Q: What is the target?

A: It is a sortase family protein from Gordonia, possibly just one domain of it.

Q: These are the starting sequences.

Target: MATEAAAPVELTARGGRAHVDPVATDAGGALIPPTSVARLGWWVDSALPGSGRGTVVITGHIDDSTQGTGFAARFAGMRPGERVTVTTAGGGPVDYRITRVDETDKASGEGSGGLPVAELNRQDGVETLALVTCGGPFIGPPLGYRDNIIAWATRA

Binder, a 72-residue minibinder: MSVSFIEFLEYLAEEMARSGSLDDAGLERVYRRYRERFGGMSLEEFKLHVRSILIFDPDIYRYLMEKAARRR

Co-folded model of the target and the binder:
Amino acid sequence: MATEAAAPVELTARGGRAHVDPVATDAGGALIPPTSVARLGWWVDSALPGSGRGTVVITGHIDDSTQGTGFAARFAGMRPGERVTVTTAGGGPVDYRITRVDETDKASGEGSGGLPVAELNRQDGVETLALVTCGGPFIGPPLGYRDNIIAWATRA
Amino acid sequence: MSVSFIEFLEYLAEEMARSGSLDDAGLERVYRRYRERFGGMSLEEFKLHVRSILIFDPDIYRYLMEKAARRR
């Protein structure tokens, strides 16, 4: 049966499971993941899992001083070939396989801090999953965490 | 773009401290003031870059919001 494209509701990876909430940019233009570090956020303007096209963007907090380690801390350790399953509101699993994990030092980047702006915003081409969080050492303002981490996956 | 990321953030922080926002008018002011540093990037490319940073980097978003709060 063909997978029906729909909003994600849950992500399973690395022996764990996290609820996925829809997230939109706020009035200031920021995409804020859910407050709970145990949850993930799907950027509502990104592609739908199962659509067959575009980049599906799911983000999460790597940690929080009160709550501890977040689900997104798993993203840095993912390796090519690992499976990630997204359960959608349509009920079907959409399976992905990790292709690479990029960790980019914000301080060494150009004006985007090393963020792959075009790829994260892509609405066409091969359906791709981007799992986004921060990483590396915490170095304080203005960067906070030194690095951006993106685990990339394609349909399995 | 020939500007370092830290310098780029300083330009945005300056505008946040001055006006309290990075709306289209604010971004246009930053772009005009420093456009020779942006290596031929168009205004629309510049806006996309800033918006993407704010979307995907909550640490930087928080930093810039702190600059806005301190103007009070």
């Amino acid at each position: 049966m063909a997978t029906e494209a729909a909003a994600p509701v849950e992500l399973t990876a690395r022996g764990g499971r996290a609820h996925v909430d829809p997230v939109a940019t706020d009035a200031g233009g920021a995409l804020i993941p859910p407050t709970s570090v145990a949850r993930l956020g799907w950027w509502v303007d990104s592609a739908l899992p199962g659509s067959g096209r575009g980049t599906v963007v799911i983000t999460g907090h790597i940690d929080d001083s009160t709550q501890g380690t977040g689900f997104a801390a798993r993203f840095a350790g993912m390796r090519p070939g690992e499976r990630v399953t997204v359960t959608t509101a349509g009920g079907g699993p959409v399976d992905y396989r990790i292709t690479r994990v990029d960790e980019t030092d914000k301080a060494s980047g150009e004006g985007s801090g090393g963020l792959p702006v075009a790829e994260l915003n892509r609405q066409d081409g091969v359906e791709t999953l981007a799992l986004v969080t921060c990483g590396g050492p915490f170095i304080g303002p203005p960067l906070g965490y030194r690095d951006n981490i993106i685990a990339w996956a394609t349909r399995a | 773009m020939s500007v370092s990321f830290i310098e780029f953030l300083e330009y945005l922080a300056e505008e946040m401290a001055r006006s309290g926002s990075l709306d289209d008018a604010g971004l246009e002011r930053v772009y005009r003031r420093y456009r020779e540093r942006f290596g031929g990037m168009s205004l629309e490319e510049f806006k996309l870059h800033v918006r993407s940073i704010l979307i995907f980097d909550p640490d930087i978003y928080r930093y810039l919001m702190e600059k806005a709060a301190r103007r009070r």

Where do they meet?

A: The target's site combines a nonpolar patch around Trp43, Val57 and Leu115, a loop from Gly109 to Gly113 near Lys106, and another loop from Pro141 to Tyr145. The binder's third helix lies on the patch, while its first and fourth reach the loops. All structures and outcomes here are computed predictions, and none has been measured.

Q: Does mutating the binder's proline 58 to histidine make it a better binder?

A: No, it is predicted to be no different. Pro58, in the fourth helix, has no steady target contact. His58 reaches the target's Pro33, but the binder's Tyr61 loses a hydrogen bond to the target's Asp26, perhaps cancelling the gain. The starting design remains the current lead.

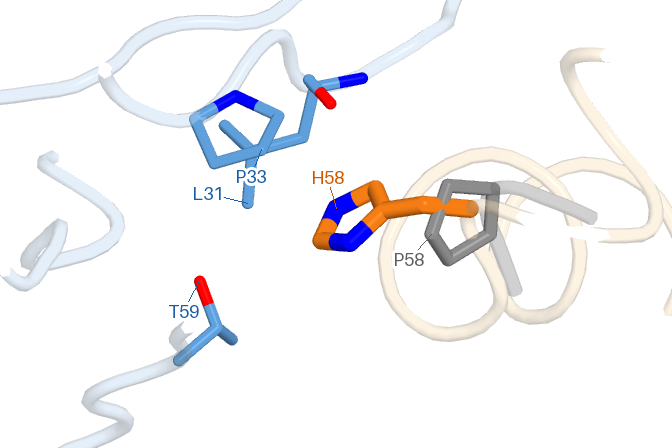
Proline 58 to histidine near target Leu31, Pro33 and Thr59, with the old side chain gray, the new one orange and target residues blue. The close-ups each come from a single predicted structure, whose polar contacts are dashed; the text follows the consensus of the predictions, so the two can differ.

Q: Would a design with phenylalanine 5 to tyrosine and isoleucine 53 to serine outcompete the current lead?

A: No, it is predicted to lose. In the lead, the first helix's Phe5 rests against the target's Lys106, glycine-rich loop and Leu143, and the third helix's Ile53 against its Ser112. The variant has no reliable modelled placement, so contacts cannot assign blame. Both mutations are dropped.

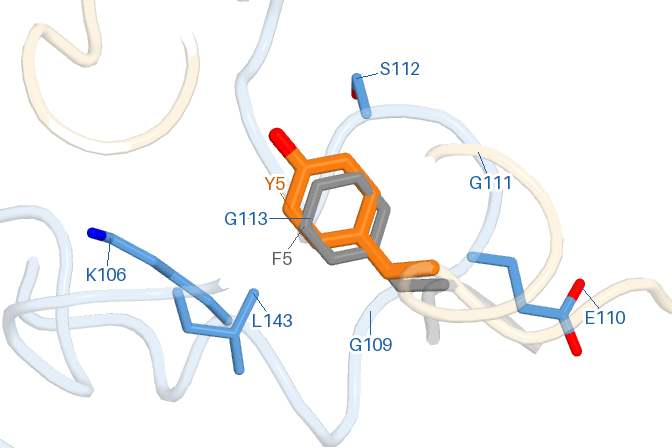
Phenylalanine 5 to tyrosine beside target Lys106, Gly109 to Gly113, and Leu143.

Q: How does phenylalanine 5 to tyrosine alone change affinity?

A: It raises predicted affinity, and this design becomes the current lead. Tyr5 keeps most of the old ring's contacts, and the binder's Pro58 now meets the target's His61. A ring with a hydroxyl may suit a loop with exposed backbone, though no new hydrogen bond appears. This also implicates Ser53 in the previous loss.

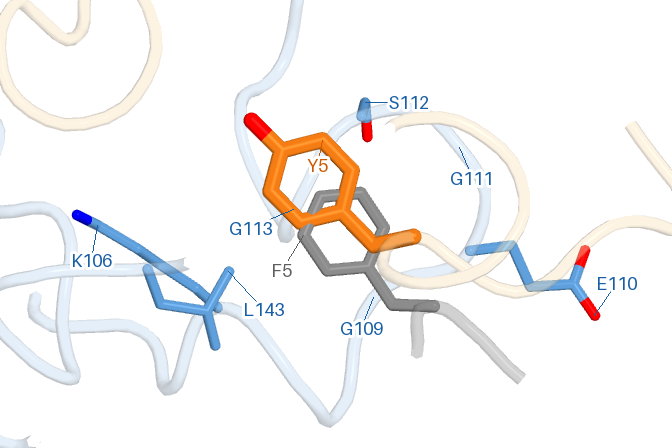
Phenylalanine 5 to tyrosine with target Lys106, Gly109 to Gly113, and Leu143.

Q: Assume tyrosine 5 to glutamate is introduced. Is binding predicted to drop?

A: Yes, it is predicted to drop sharply, and the mutation is discarded. The binder no longer settles into a dependable position. Glutamate presumably cannot replace a flat ring spanning the target's loop and Leu143, even with the target's positive Lys106 nearby.

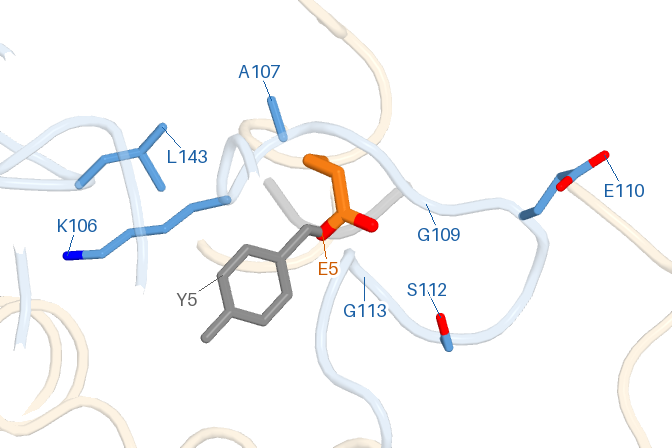
Tyrosine 5 to glutamate near target Lys106, Glu110, Ser112 and Leu143.

Q: Is serine 4 to alanine bad news for binding?

A: No, the prediction is neither good nor bad, so the lead stands. Ser4, just before the first helix, only grazes the target's Glu110 and Gly111, and alanine still grazes Gly111. The hydroxyl seems to contribute little.

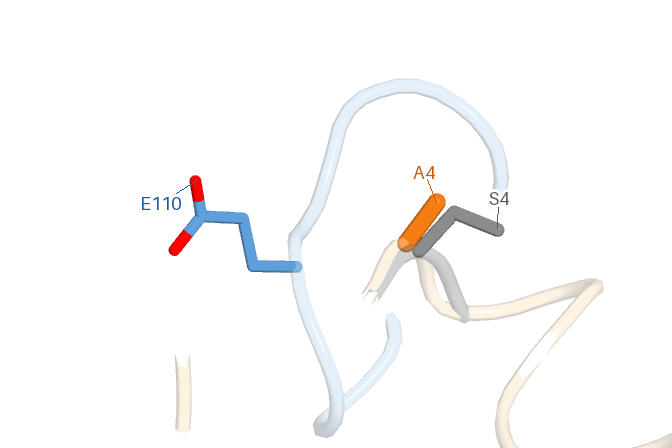
Serine 4 to alanine beside target Glu110.

Q: Do tyrosine 5 to histidine and aspartate 23 to glycine improve recognition of the target?

A: No, predicted recognition is unaffected, and the lead stays. His5 loses the target's Leu143 but hydrogen-bonds to the backbone of Gly109, Ser112 and Gly113, plausibly a fair exchange for a smaller, more polar ring. In a binder loop, Gly23 only skims the target's Gly28, where Asp23 sat more closely.

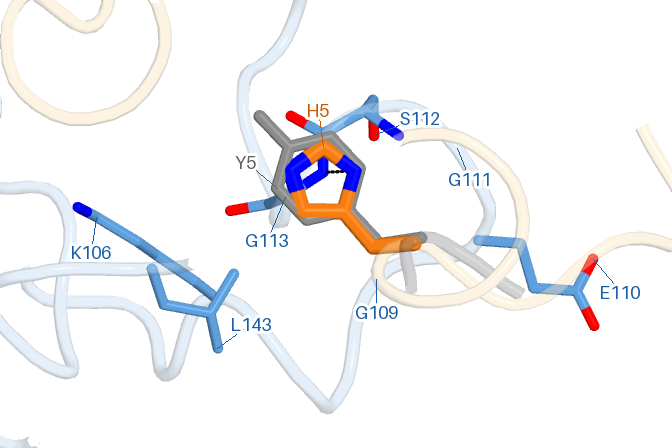
Tyrosine 5 to histidine among target Lys106, Gly109 to Gly113, and Leu143.

Q: Do proline 58 to histidine and isoleucine 60 to valine together make a better binder?

A: Yes, the predictions say so, and both enter the current lead. Where Pro58 simply touched the target's His61, His58 lies along Thr59 to His61 and hydrogen-bonds to Thr59 and His61. The shorter Val60, also in the fourth helix, gives up the target's Leu143 and brushes Pro142. The new bonds may help, but His58 alone was neutral in the starting design, so neither mutation can take the credit.

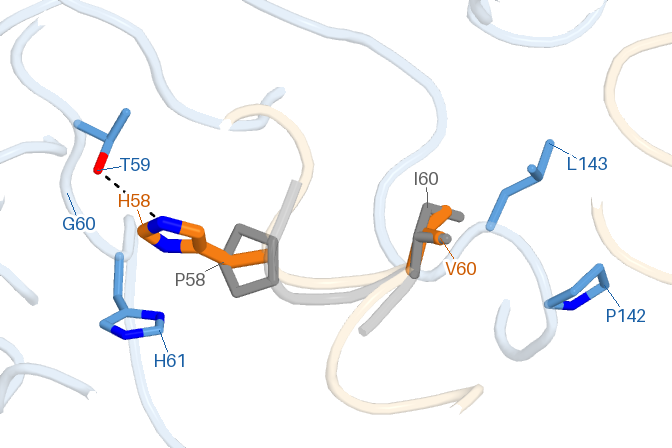
Proline 58 to histidine and isoleucine 60 to valine, with target Thr59, Gly60, His61, Pro142 and Leu143.

Q: Would a design with aspartate 23 to glycine and phenylalanine 56 to leucine outcompete the current lead?

A: Yes, it is predicted to win, and it takes over as lead. Phe56, in the third helix, contacts the target's Trp43, Val57, Leu115 and Leu120, whereas Leu56 meets Leu115 and Val132. Gly23 loosens its own contact, but the binder's nearby Ser21 gains a hydrogen bond to the backbone of the target's Gly28. A smaller nonpolar side chain may seat the helix better, or glycine may free the loop; the effects are not separated.

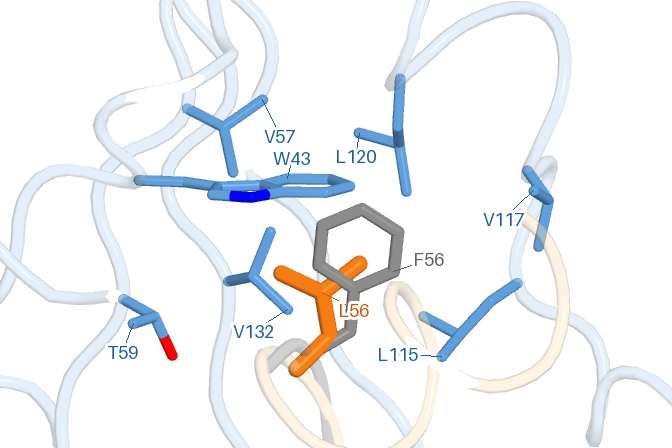
Phenylalanine 56 to leucine among target Trp43, Val57, Leu115, Leu120 and Val132.

Q: How does aspartate 59 to lysine change affinity?

A: It probably leaves predicted affinity unchanged, and it is not kept. Asp59, in the fourth helix, forms a salt bridge with the target's Lys106. Lys59 pairs with the target's Asp63 instead and stays against Gly144. Having a partner for either charge may explain why the reversal is tolerated.

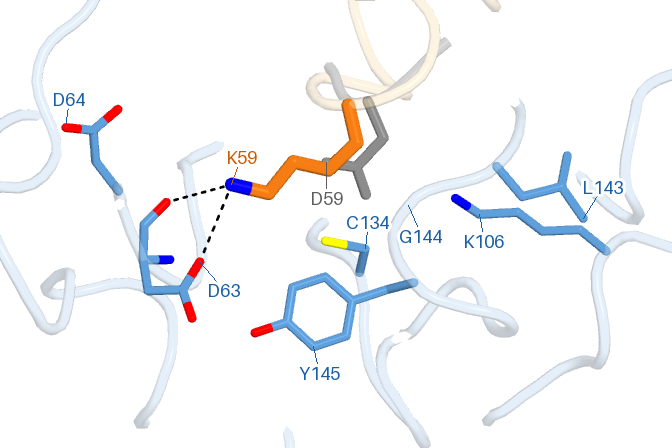
Aspartate 59 to lysine with target Asp63, Lys106, Gly144 and Tyr145.

Q: Assume histidine 49 to asparagine and aspartate 57 to tryptophan are introduced. Is binding predicted to drop?

A: Yes, a large drop is predicted, so neither is retained. In the third helix, Asn49 trades a hydrogen bond to the target's Gly111 for one to Ser112. In the following loop, Trp57 reaches more of the target, including Leu115 and Asn148, but the salt bridges from the binder's Asp57 and Asp59 to the target's Lys106 both vanish. Leaving that charge unpaired is a likely cost, though Asn49 may share the blame.

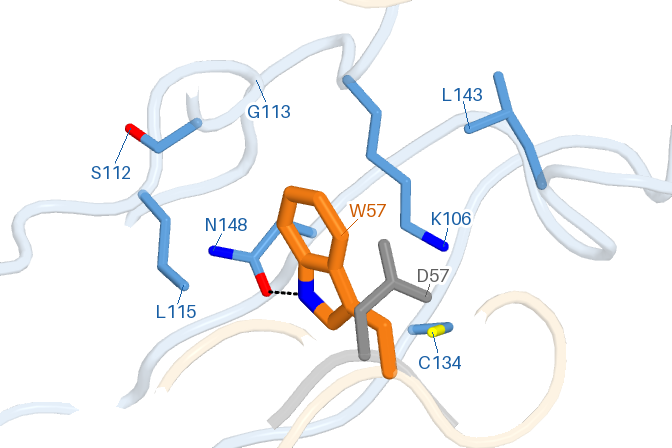
Aspartate 57 to tryptophan near target Lys106, Ser112, Leu115 and Asn148.

Q: Is leucine 9 to glycine bad news for binding?

A: Yes, it is predicted to weaken binding, and the lead is unchanged. Leu9 only lightly touches the target's Pro142 and Leu143, and glycine makes no steady contact. Glycine also favors helices poorly, so the cost may lie in a less stable first helix.

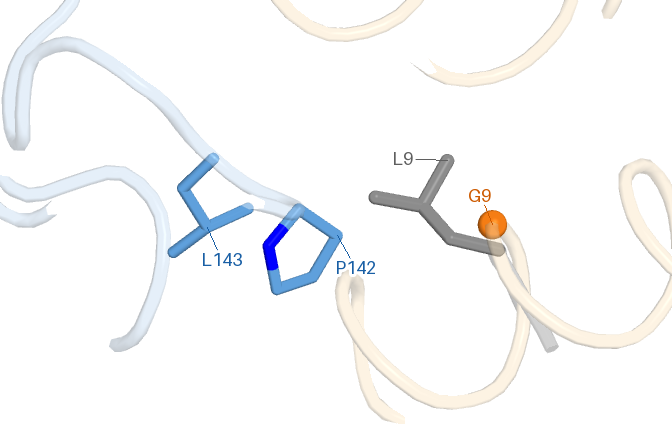
Leucine 9 to glycine opposite target Pro142 and Leu143.

Q: Do serine 52 to proline and aspartate 57 to isoleucine improve recognition?

A: No, predicted recognition worsens greatly, and both are set aside. The variant has no trustworthy placement. In the lead, Ser52 hydrogen-bonds to the target's Asn121 and Asp57 pairs with its Lys106. Neither replacement can do the same, and proline may distort the third helix, so either could be responsible.

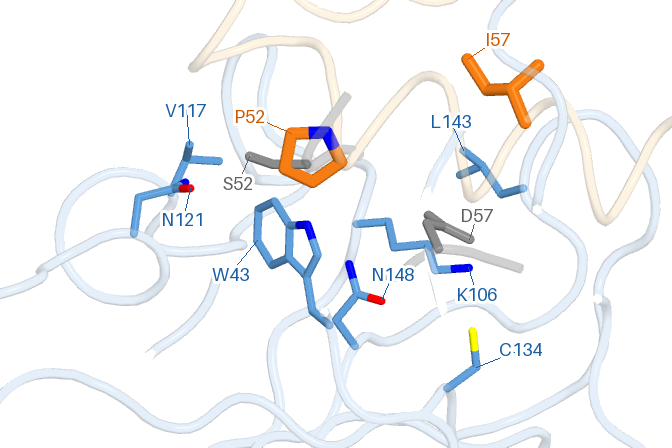
Serine 52 to proline and aspartate 57 to isoleucine, overlaid on the earlier design's pose near target Trp43, Lys106, Val117 and Asn121.

Q: Does serine 21 to glutamine make a better binder?

A: No, the two are predicted to bind about equally, so serine stays. Gln21 rests against the target's Gly28 without Ser21's hydrogen bond to its backbone, which suggests that this loop bond is dispensable.

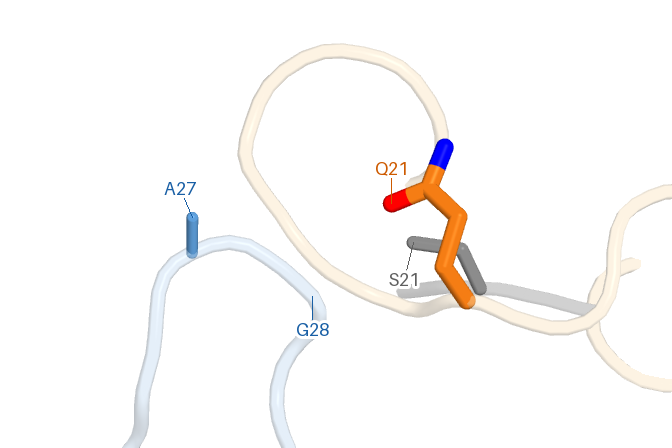
Serine 21 to glutamine beside target Ala27 and Gly28.

Q: Would a design with histidine 58 to asparagine outcompete the current lead?

A: Plausibly not; they look evenly matched in the predictions, and histidine stays. Asn58 gives up the hydrogen bonds to the target's Thr59 and His61, but makes one to the backbone of Gly60 and still touches His61. A smaller polar group seems to serve as well here.

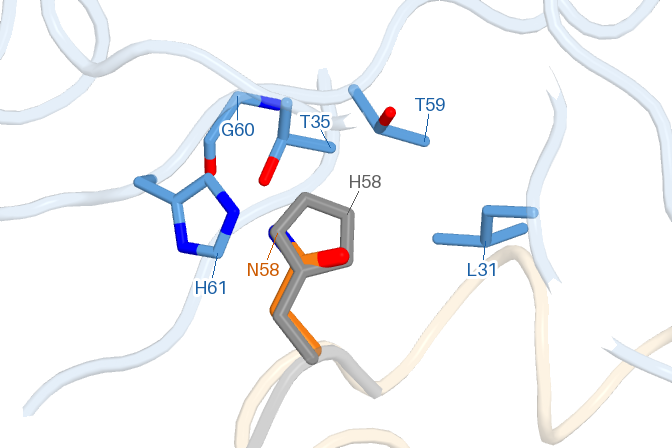
Histidine 58 to asparagine near target Thr59, Gly60 and His61.

Q: How does leucine 9 to isoleucine change affinity?

A: It raises predicted affinity, making this design the current lead. Like leucine, Ile9 just brushes the target's Pro142 and Leu143, so its own contacts do not explain the gain. Elsewhere, the binder's Leu48 and Leu56 gain contacts with the target's Val117 and Trp43 while some others are lost, hinting at a subtle repositioning.

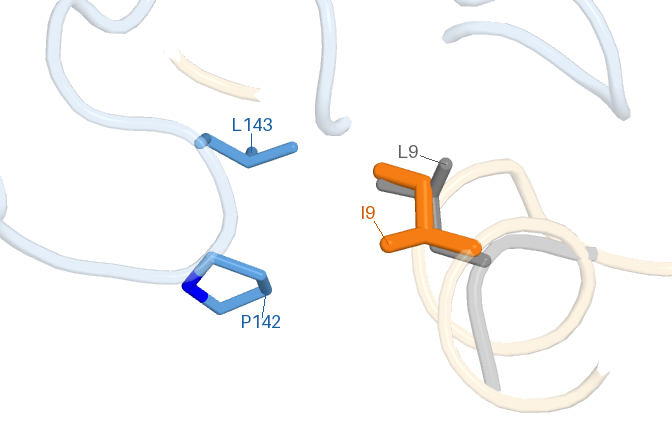
Leucine 9 to isoleucine opposite target Pro142 and Leu143.

Q: Assume aspartate 24 to tyrosine and isoleucine 55 to glutamate are introduced. Is binding predicted to drop?

A: Yes, it is predicted to fall steeply, and both are rejected. Position 24, in the second helix, scarcely reaches the target's Ala27 either way. The third helix's Ile55 nestles against the target's Val23, Ala24, Thr25 and Trp43. Glu55 hydrogen-bonds to Thr25 and Trp43, but puts a charge on a largely nonpolar surface, close to the target's negative Asp45. That is the likelier cause, although it is not tested alone.

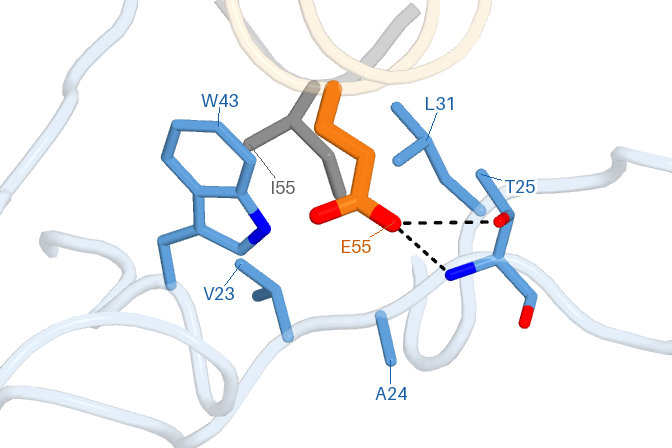
Isoleucine 55 to glutamate among target Val23, Ala24, Thr25, Leu31 and Trp43.

Q: Is phenylalanine 8 to aspartate bad news for binding?

A: Yes, predicted binding is weaker, so phenylalanine stays. Phe8, in the first helix, covers the target's Gly111, which aspartate hardly reaches. The binder's Met1 and Val3 lose their hold on Gly111 too, suggesting that the ring helps organize this end of the binder.

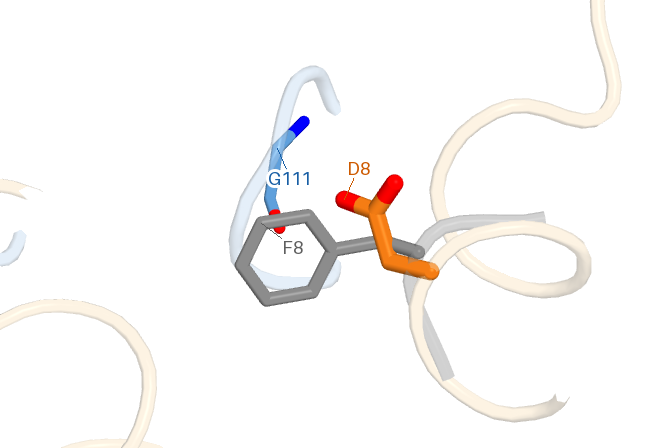
Phenylalanine 8 to aspartate beside target Gly111.

Q: Which design is best overall?

A: The one carrying Tyr5, Ile9, Gly23, Leu56, His58 and Val60. It is predicted to bind far better than the start, with a confidently modelled interface.

Its sequence is: MSVSYIEFIEYLAEEMARSGSLGDAGLERVYRRYRERFGGMSLEEFKLHVRSILILDHDVYRYLMEKAARRR

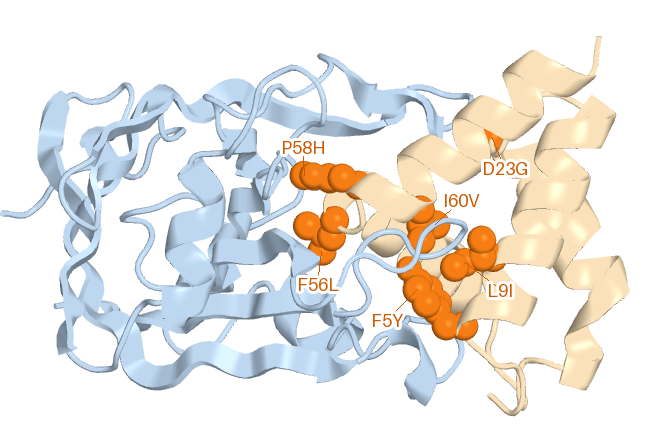
The final complex, with the target pale blue, the binder pale orange and side chains that differ from the start as orange spheres.

Q: What does this target want from a binder?

A: The predictions favor rings at binder positions 5 and 8 against the target's glycine-rich loop, with tyrosine preferred to phenylalanine at 5. They favor nonpolar side chains at 55 and 56 on the patch around the target's Trp43, isoleucine at 9, and keeping Ile53. Designs that fare well retain Ser52 facing the target's Asn121 and Asp57 facing its Lys106. Position 58 accepts histidine or asparagine, and 59 either charge.

They disfavor acidic residues at 5 and 8, and glycine at 9. On the less certain evidence of paired mutations, they also disfavor glutamate at 55, proline at 52 and nonpolar replacements for Asp57. Extra contacts or hydrogen bonds do not appear to compensate for a poorly placed or unpaired charge.